Q: The target is a bacterial type II toxin-antitoxin system RelE/ParE family toxin: MNDYNVVLSQEAEADLQDYIDYIMSTYKYKAPLTALRHYEDIFNILRTLNNMPESYSIQTGTSFLRFGANVRRINYKKMAIIYTVHGGIVYIHRIIAANLIKNL

The starting nanobody, numbered sequentially rather than by an antibody scheme, is: QVQLQESGGGLVQPGGSLRLSCAASGFDFRYYFMKWVRQAPEKGLEWVSTIGMASFIIYYKDSVKGRFTVSRDNAKNTLYLQMNSLKPEDAAQYYCARRKPGSLDFGYRGQGTQVTVSS

This is the structural model for those sequences.
């Protein structure tokens, strides 16, 4: 039984949809399978945050201040999952290419 | 063209149940987050529920948790909302919605289906 509720922001949901759209537009015959696999991988990573979400290091730097104090990051391939923990809630702010973090 | 068509609304008593359907066409339904939103008279649009691809990610507005169940049948390109234990405050025009590229609002919606709850 997990002690945390993981919630996607509207921005993170849109990020994930944009990522899936990118896969579907880039891959030909394997796009549906590739899209589903990456989506499942990201979902499974998010599920791990139901338990011990504070095991990842707090990020420093001005790019993260817009998310508040105690922002944390998980990497998946070229993507970064940016989140914070608030009591029993893990709030996913963004799921975006790591090279685009400065544009946040 | 993205098209969404809601159905299944009606008049029920408090405590009653309804099942809403949303028929989707003009896009590959399987690969989109889908939402239910509602609008009561003289109120803005209110988010109700979200369901992701393969039904892995599902969220509900707090006031409907435990009473409403969102689901999807990708083979039929159809989104569902099972509404149990209906309350007067659930009365509204219900819409299914899909994100429009470049936008964070509710994007594409159908014409809606009316849910009325009265004794």
């Amino acid at each position: 039984m997990n002690d945390y509720n993981v919630v996607l922001s509207q921005e993170a949901e849109a990020d994930l949809q944009d990522y899936i759209d990118y896969i579907m537009s880039t891959y030909k015959y394997k796009a549906p399978l590739t899209a589903l696999r990456h989506y499942e991988d990201i979902f499974n990573i998010l599920r791990t945050l139901n338990n011990m979400p504070e095991s990842y290091s707090i990020q420093t730097g001005t790019s993260f201040l817009r998310f508040g104090a105690n922002v944390r990051r998980i990497n998946y391939k070229k993507m970064a999952i940016i989140y914070t923990v608030h009591g029993g809630i893990v709030y996913i702010h963004r799921i975006i290419a790591a090279n685009l973090i400065k544009n946040l | 063209q993205v098209q969404l068509q809601e159905s299944g609304g009606g008049l029920v008593q408090p405590g009653g149940s309804l099942r809403l359907s949303c028929a989707a066409s003009g896009f590959d339904f399987r690969y989109y987050f889908m939402k239910w939103v509602r609008q009561a008279p003289e109120k803005g649009l209110e988010w109700v529920s979200t369901i992701g691809m393969a039904s892995f990610i599902i969220y509900y507005k707090d006031s409907v948790k435990g009473r409403f169940t969102v689901s999807r049948d990708n083979a039929k390109n159809t989104l569902y909302l099972q509404m149990n234990s209906l309350k007067p405050e659930d009365a509204a025009q219900y819409y299914c919605a899909r994100r429009k590229p470049g936008s964070l609002d509710f994007g594409y919606r159908g014409q809606g289906t009316q849910v009325t709850v009265s004794s």

A: Every structure and binding effect described here is computed, not measured in an experiment.

Q: The first design is F33→I in CDR1. The binder's F33 rests against target residues E13, L16 and Y39, with a backbone hydrogen bond to Q17. How does isoleucine fare?

A: It scores below the start, which remains the reference, meaning the best design so far. I33 keeps only E13, the pose shifts, and the binder's F56 loses target Y39. The smaller side chain probably cannot span the surface the ring covers.

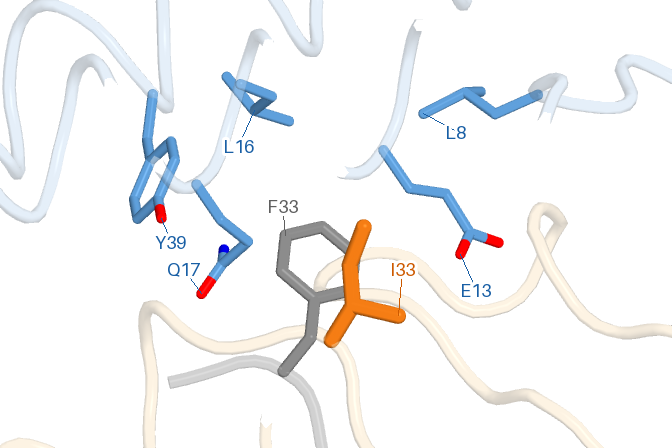
F33→I near target E13, L16, Q17 and Y39, with the old side chain gray, the new one orange and target residues blue. Here and below, any dashes link polar atoms that lie close in one sampled model; some don't hold up in repeat predictions, and the text doesn't count them.

Q: What about F56→V in CDR2, where the phenylalanine lies against the target's Y39, E40 and F43?

A: The replacement is predicted to be damaging. No reliable pose emerges, so it is only an inference that short, branched valine fits this patch poorly.

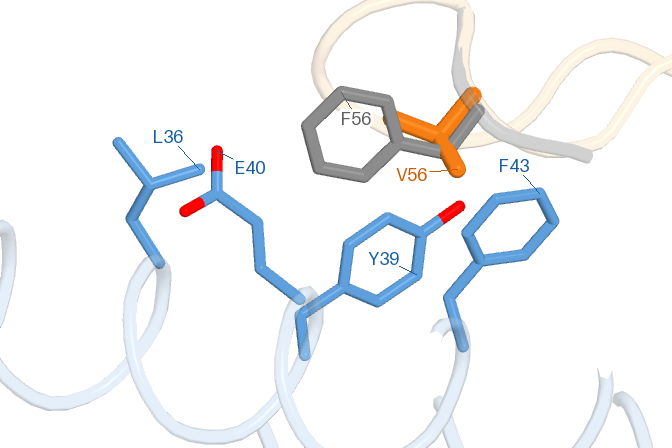
F56→V beside target Y39, E40 and F43.

Q: The binder's Y59, also in CDR2, touches target V7 and L8 and hydrogen-bonds to the backbone of V6 and L8. What does Y59→V do?

A: This design is predicted to bind more weakly, and its placement is uncertain. Valine has neither the reach nor the hydroxyl of tyrosine, which likely matter along this target strand.

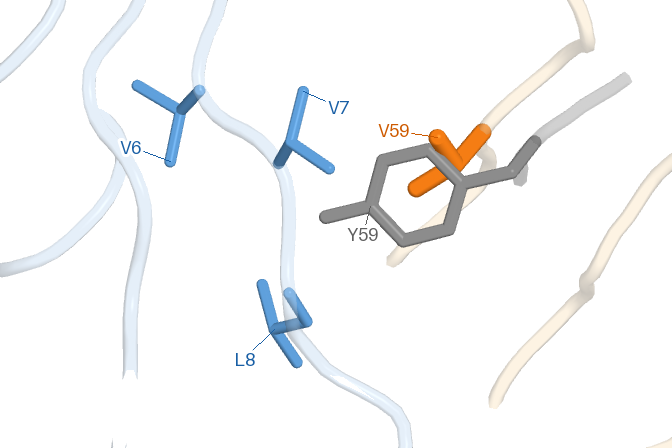
Y59→V with target V6, V7 and L8.

Q: Suppose F33→H puts a different ring against the target's E13, L16, Q17 and Y39?

A: It scores far below the reference, with no dependable pose. A ring alone seems insufficient: histidine is smaller and more polar, and may be a poor partner for L16 and Y39.

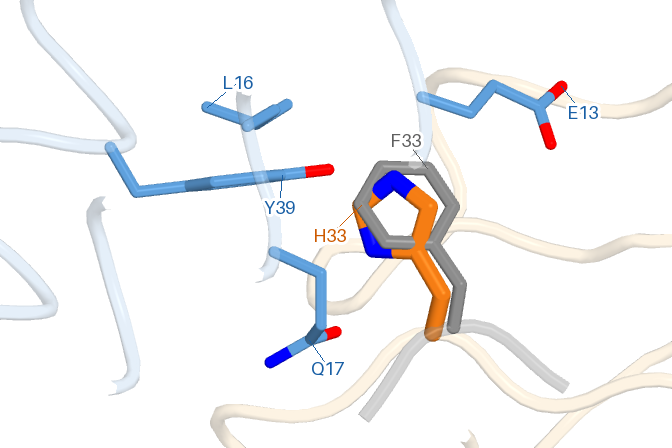
F33→H among target E13, L16, Q17 and Y39.

Q: In CDR3, R99 contacts target A14 and forms a salt bridge with D18. What happens with R99→H?

A: Binding is predicted to be much weaker. The complex cannot be modelled with confidence, but histidine is shorter and mostly uncharged, so loss of the salt bridge is a plausible cause.

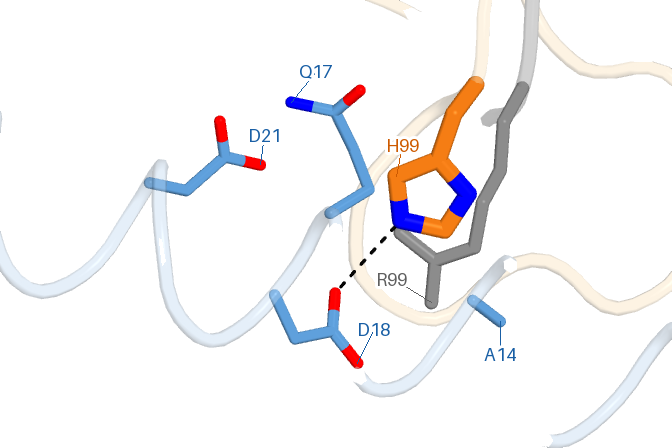
R99→H near target A14, Q17, D18 and D21.

Q: Next is Y31→E + I57→R. In CDR1, Y31 touches target M24 and P32 and has a backbone hydrogen bond to Q17; in CDR2, I57 meets target Y39 and F43. What is the result?

A: The pair is predicted to be severely damaging, and no trustworthy pose is found. Both replacements bring charge to largely nonpolar surfaces, which is probably costly, though their effects cannot be separated.

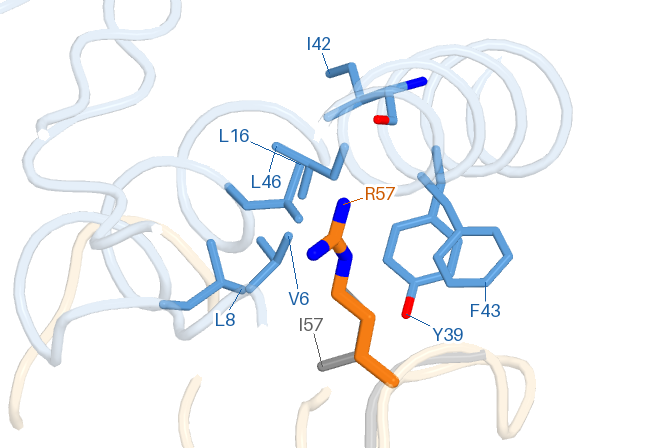
I57→R, with the variant laid onto the earlier design's pose, near target L8, Y39, F43 and L46.

Q: The binder's Y32, in CDR1, leans on target Q17. How does Y32→H compare?

A: It scores above the start and becomes the reference. H32 only grazes target Q17 and D21, while the neighboring F33 gains packing against Q17. The smaller ring may let the loop settle more closely.

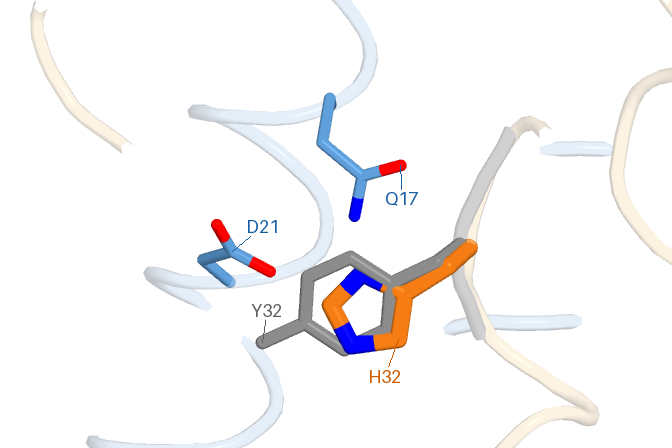
Y32→H beside target Q17 and D21.

Q: With H32 carried forward, what about I57→L, where isoleucine contacts the target's Y39 and F43?

A: This is predicted to be advantageous, and L57 joins the reference. Leucine meets the same two rings. The binder's F56 gains a backbone hydrogen bond to target Y39, while Y59 loses its contact with target V7 and its hydrogen bond to L8. Moving the side chain's branch outward may ease the fit of CDR2, but these mixed changes do not clearly explain the gain.

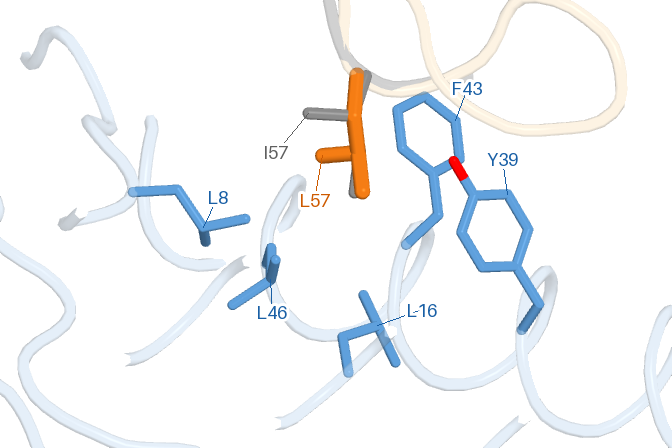
I57→L among target L8, L16, Y39, F43 and L46.

Q: The binder's F33 now sits against target E13, L16, Q17 and Y39, while G52 in CDR2 just brushes Y39. What comes of F33→D + G52→R?

A: The design falls far below the reference and has no convincing pose. Aspartate would put negative charge near target E13 in place of a nonpolar ring, and arginine may be too large for the glycine's space. Either or both could be responsible.

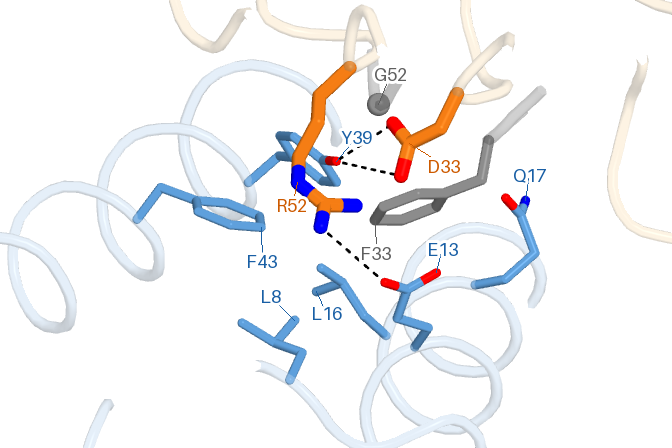
F33→D + G52→R with target E13, L16, Q17, Y39 and F43.

Q: And G52→T + L104→T? That changes the same glycine by target Y39, plus a CDR3 leucine that touches target E11.

A: It is predicted to bind much more weakly. T52 reaches target F43, and T104 makes no consistent contact. The binder's Y59 regains V7, but F33 loses its packing on Q17, and target Y39 loses both the F56 backbone hydrogen bond and the L57 contact. Crowding at position 52 is a reasonable suspicion, although neither replacement appears alone.

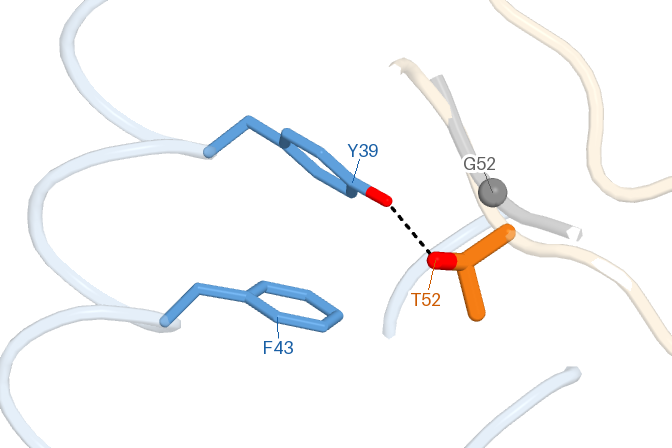
G52→T beside target Y39 and F43.

Q: What if only that leucine next to target E11 changes, as L104→H?

A: The replacement is predicted to be tolerated, scoring about level with the reference, which keeps L104. Histidine has no persistent contact with the target, suggesting that the leucine's contact contributes little.

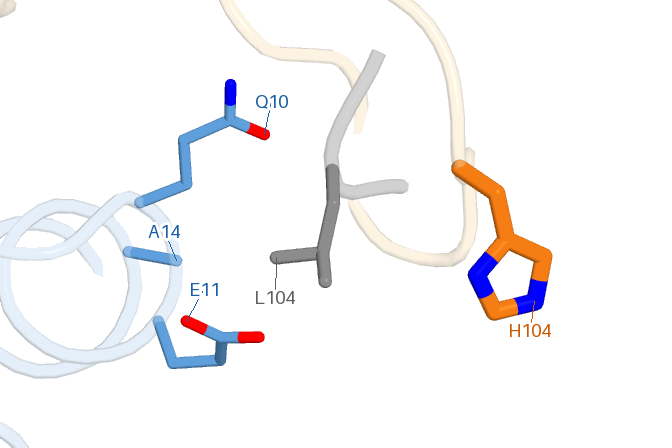
L104→H near target Q10, E11 and A14.

Q: How about R99→Q, at the arginine that touches target A14 and pairs with D18?

A: That design scores below the reference. Glutamine only skims target E13 and A14, and the salt bridge is gone. Together with the histidine result at 99, this suggests a need for a long, positively charged side chain.

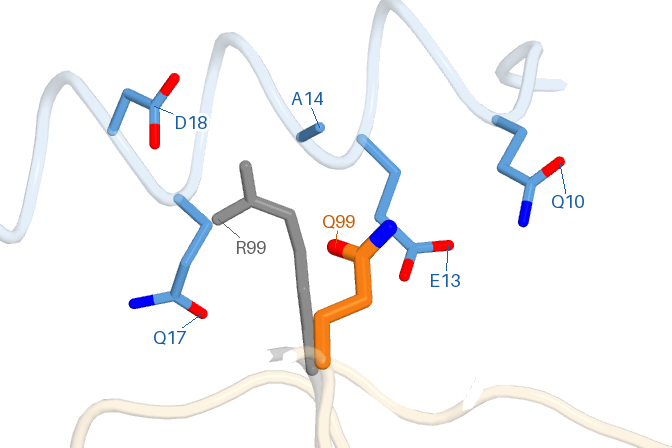
R99→Q with target E13, A14 and D18.

Q: Consider Y31→F + F56→N. The binder's Y31 meets target Q17, M24 and P32; F56 covers target Y39, E40 and F43, with a backbone hydrogen bond to Y39. How do they fare together?

A: Tighter binding is predicted, and both replacements enter the reference. F31 keeps the old contacts and adds target I20, A35 and L36. N56 hydrogen-bonds to Y39 and still lies against Y39 and F43. Elsewhere, the binder's H32 hydrogen-bonds to Q17, A54 meets Y39, and Y59 hydrogen-bonds to the V6 backbone.

Without its hydroxyl, the ring at 31 may sit deeper in a nonpolar patch, while asparagine may suit the polar groups of Y39. Neither replacement can be credited alone.

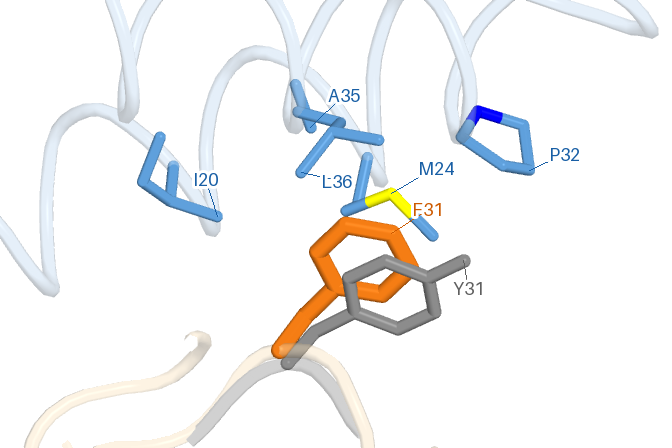
Y31→F among target I20, M24, P32, A35 and L36.

Q: What does F31→W + N56→I do, given that F31 occupies that nonpolar patch and N56 engages target Y39 and F43?

A: The combination is predicted to be damaging, so the reference stands. W31 loses target I20 but keeps the rest of the patch. I56 still touches Y39 and F43, with a backbone hydrogen bond to Y39. The contacts just gained by the binder's H32, A54 and Y59 disappear. Tryptophan may be too bulky, or isoleucine, branched near the backbone like valine, may fit position 56 poorly.

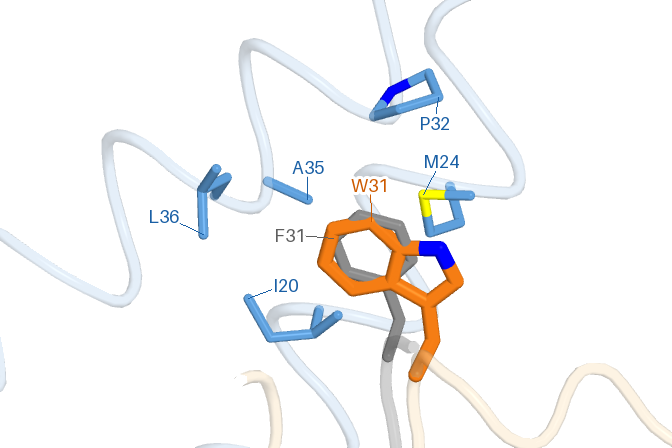
F31→W among target I20, M24, P32, A35 and L36.

Q: Back at the binder's leucine against target E11, what about L104→I?

A: Predicted binding is essentially unchanged, and the reference keeps leucine. Isoleucine makes no lasting target contact, again implying that this position carries little of the interface.

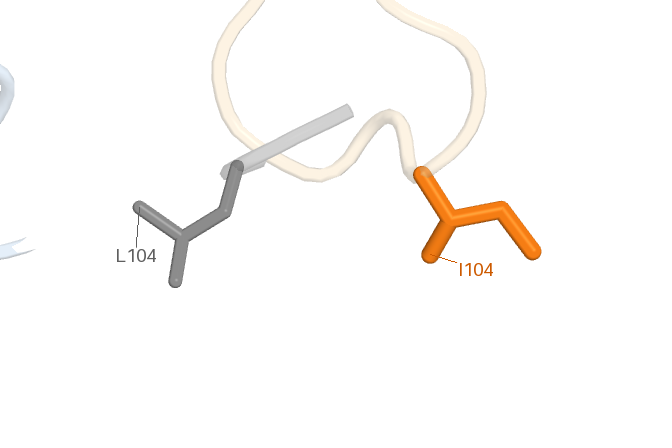
L104→I, with the old binder laid onto the new pose and no target residue close enough to be drawn.

Q: And L104→Y, placing a larger ring at that same contact with target E11?

A: It scores about the same as the reference and is not carried forward. Tyrosine touches target Q10, E11 and A14 and makes a backbone hydrogen bond to Q10. The contacts do not explain why this brings no gain.

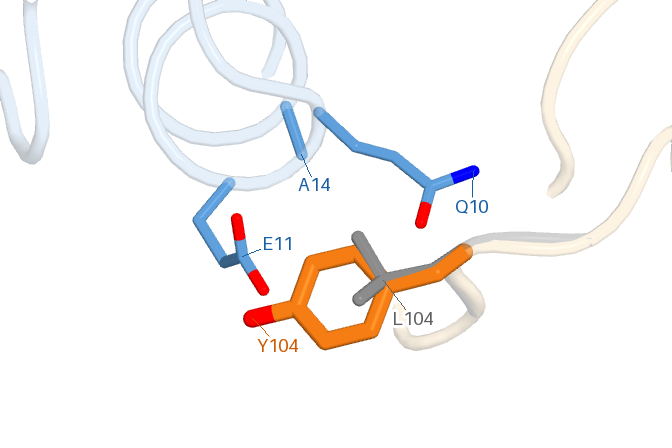
L104→Y beside target Q10, E11 and A14.

Q: Which design is best overall?

A: The one carrying Y31→F + Y32→H + F56→N + I57→L, which scores far above the start and has a confidently predicted interface. Its sequence is: QVQLQESGGGLVQPGGSLRLSCAASGFDFRFHFMKWVRQAPEKGLEWVSTIGMASNLIYYKDSVKGRFTVSRDNAKNTLYLQMNSLKPEDAAQYYCARRKPGSLDFGYRGQGTQVTVSS

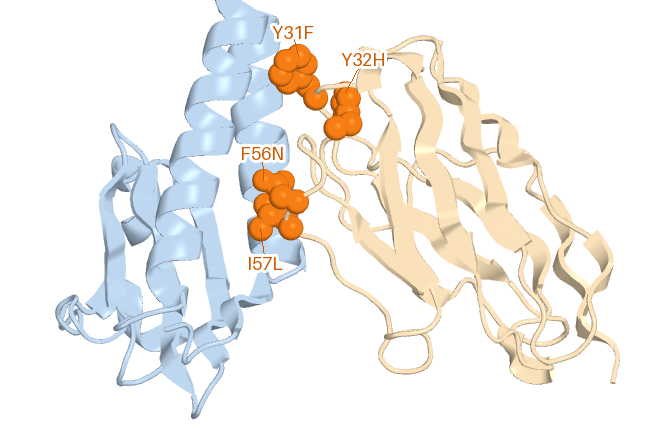
The whole final complex, with the target pale blue, the binder pale orange and side chains that differ from the start as orange spheres.

Q: What does this target want from a binder?

A: The predictions favor well-fitted nonpolar side chains on the target's helices, supported by specific polar contacts. In CDR1, that means F33 against target L16 and Y39, and the compact H32 beside Q17. In CDR2, they favor L57 against target Y39 and F43, and Y59 along the V6 to L8 strand. F31, in the patch around target I20 and M24, is favored together with N56 at Y39. In CDR3, R99 supplies a long positive side chain for target D18. The binder's K35 pairs with E13 and its M53 meets I20 and Y39 in the model, though neither is varied.

The predictions argue against smaller or polar residues at binder position 33, valine at 56 or 59, and removing the charge at 99. With less certainty, because the evidence comes from paired replacements, they also disfavor charge at 31 or 57, tryptophan at 31, isoleucine at 56 and added bulk at 52. Position 104 accepts leucine, histidine, isoleucine or tyrosine about equally, and extra contacts there bring no predicted benefit.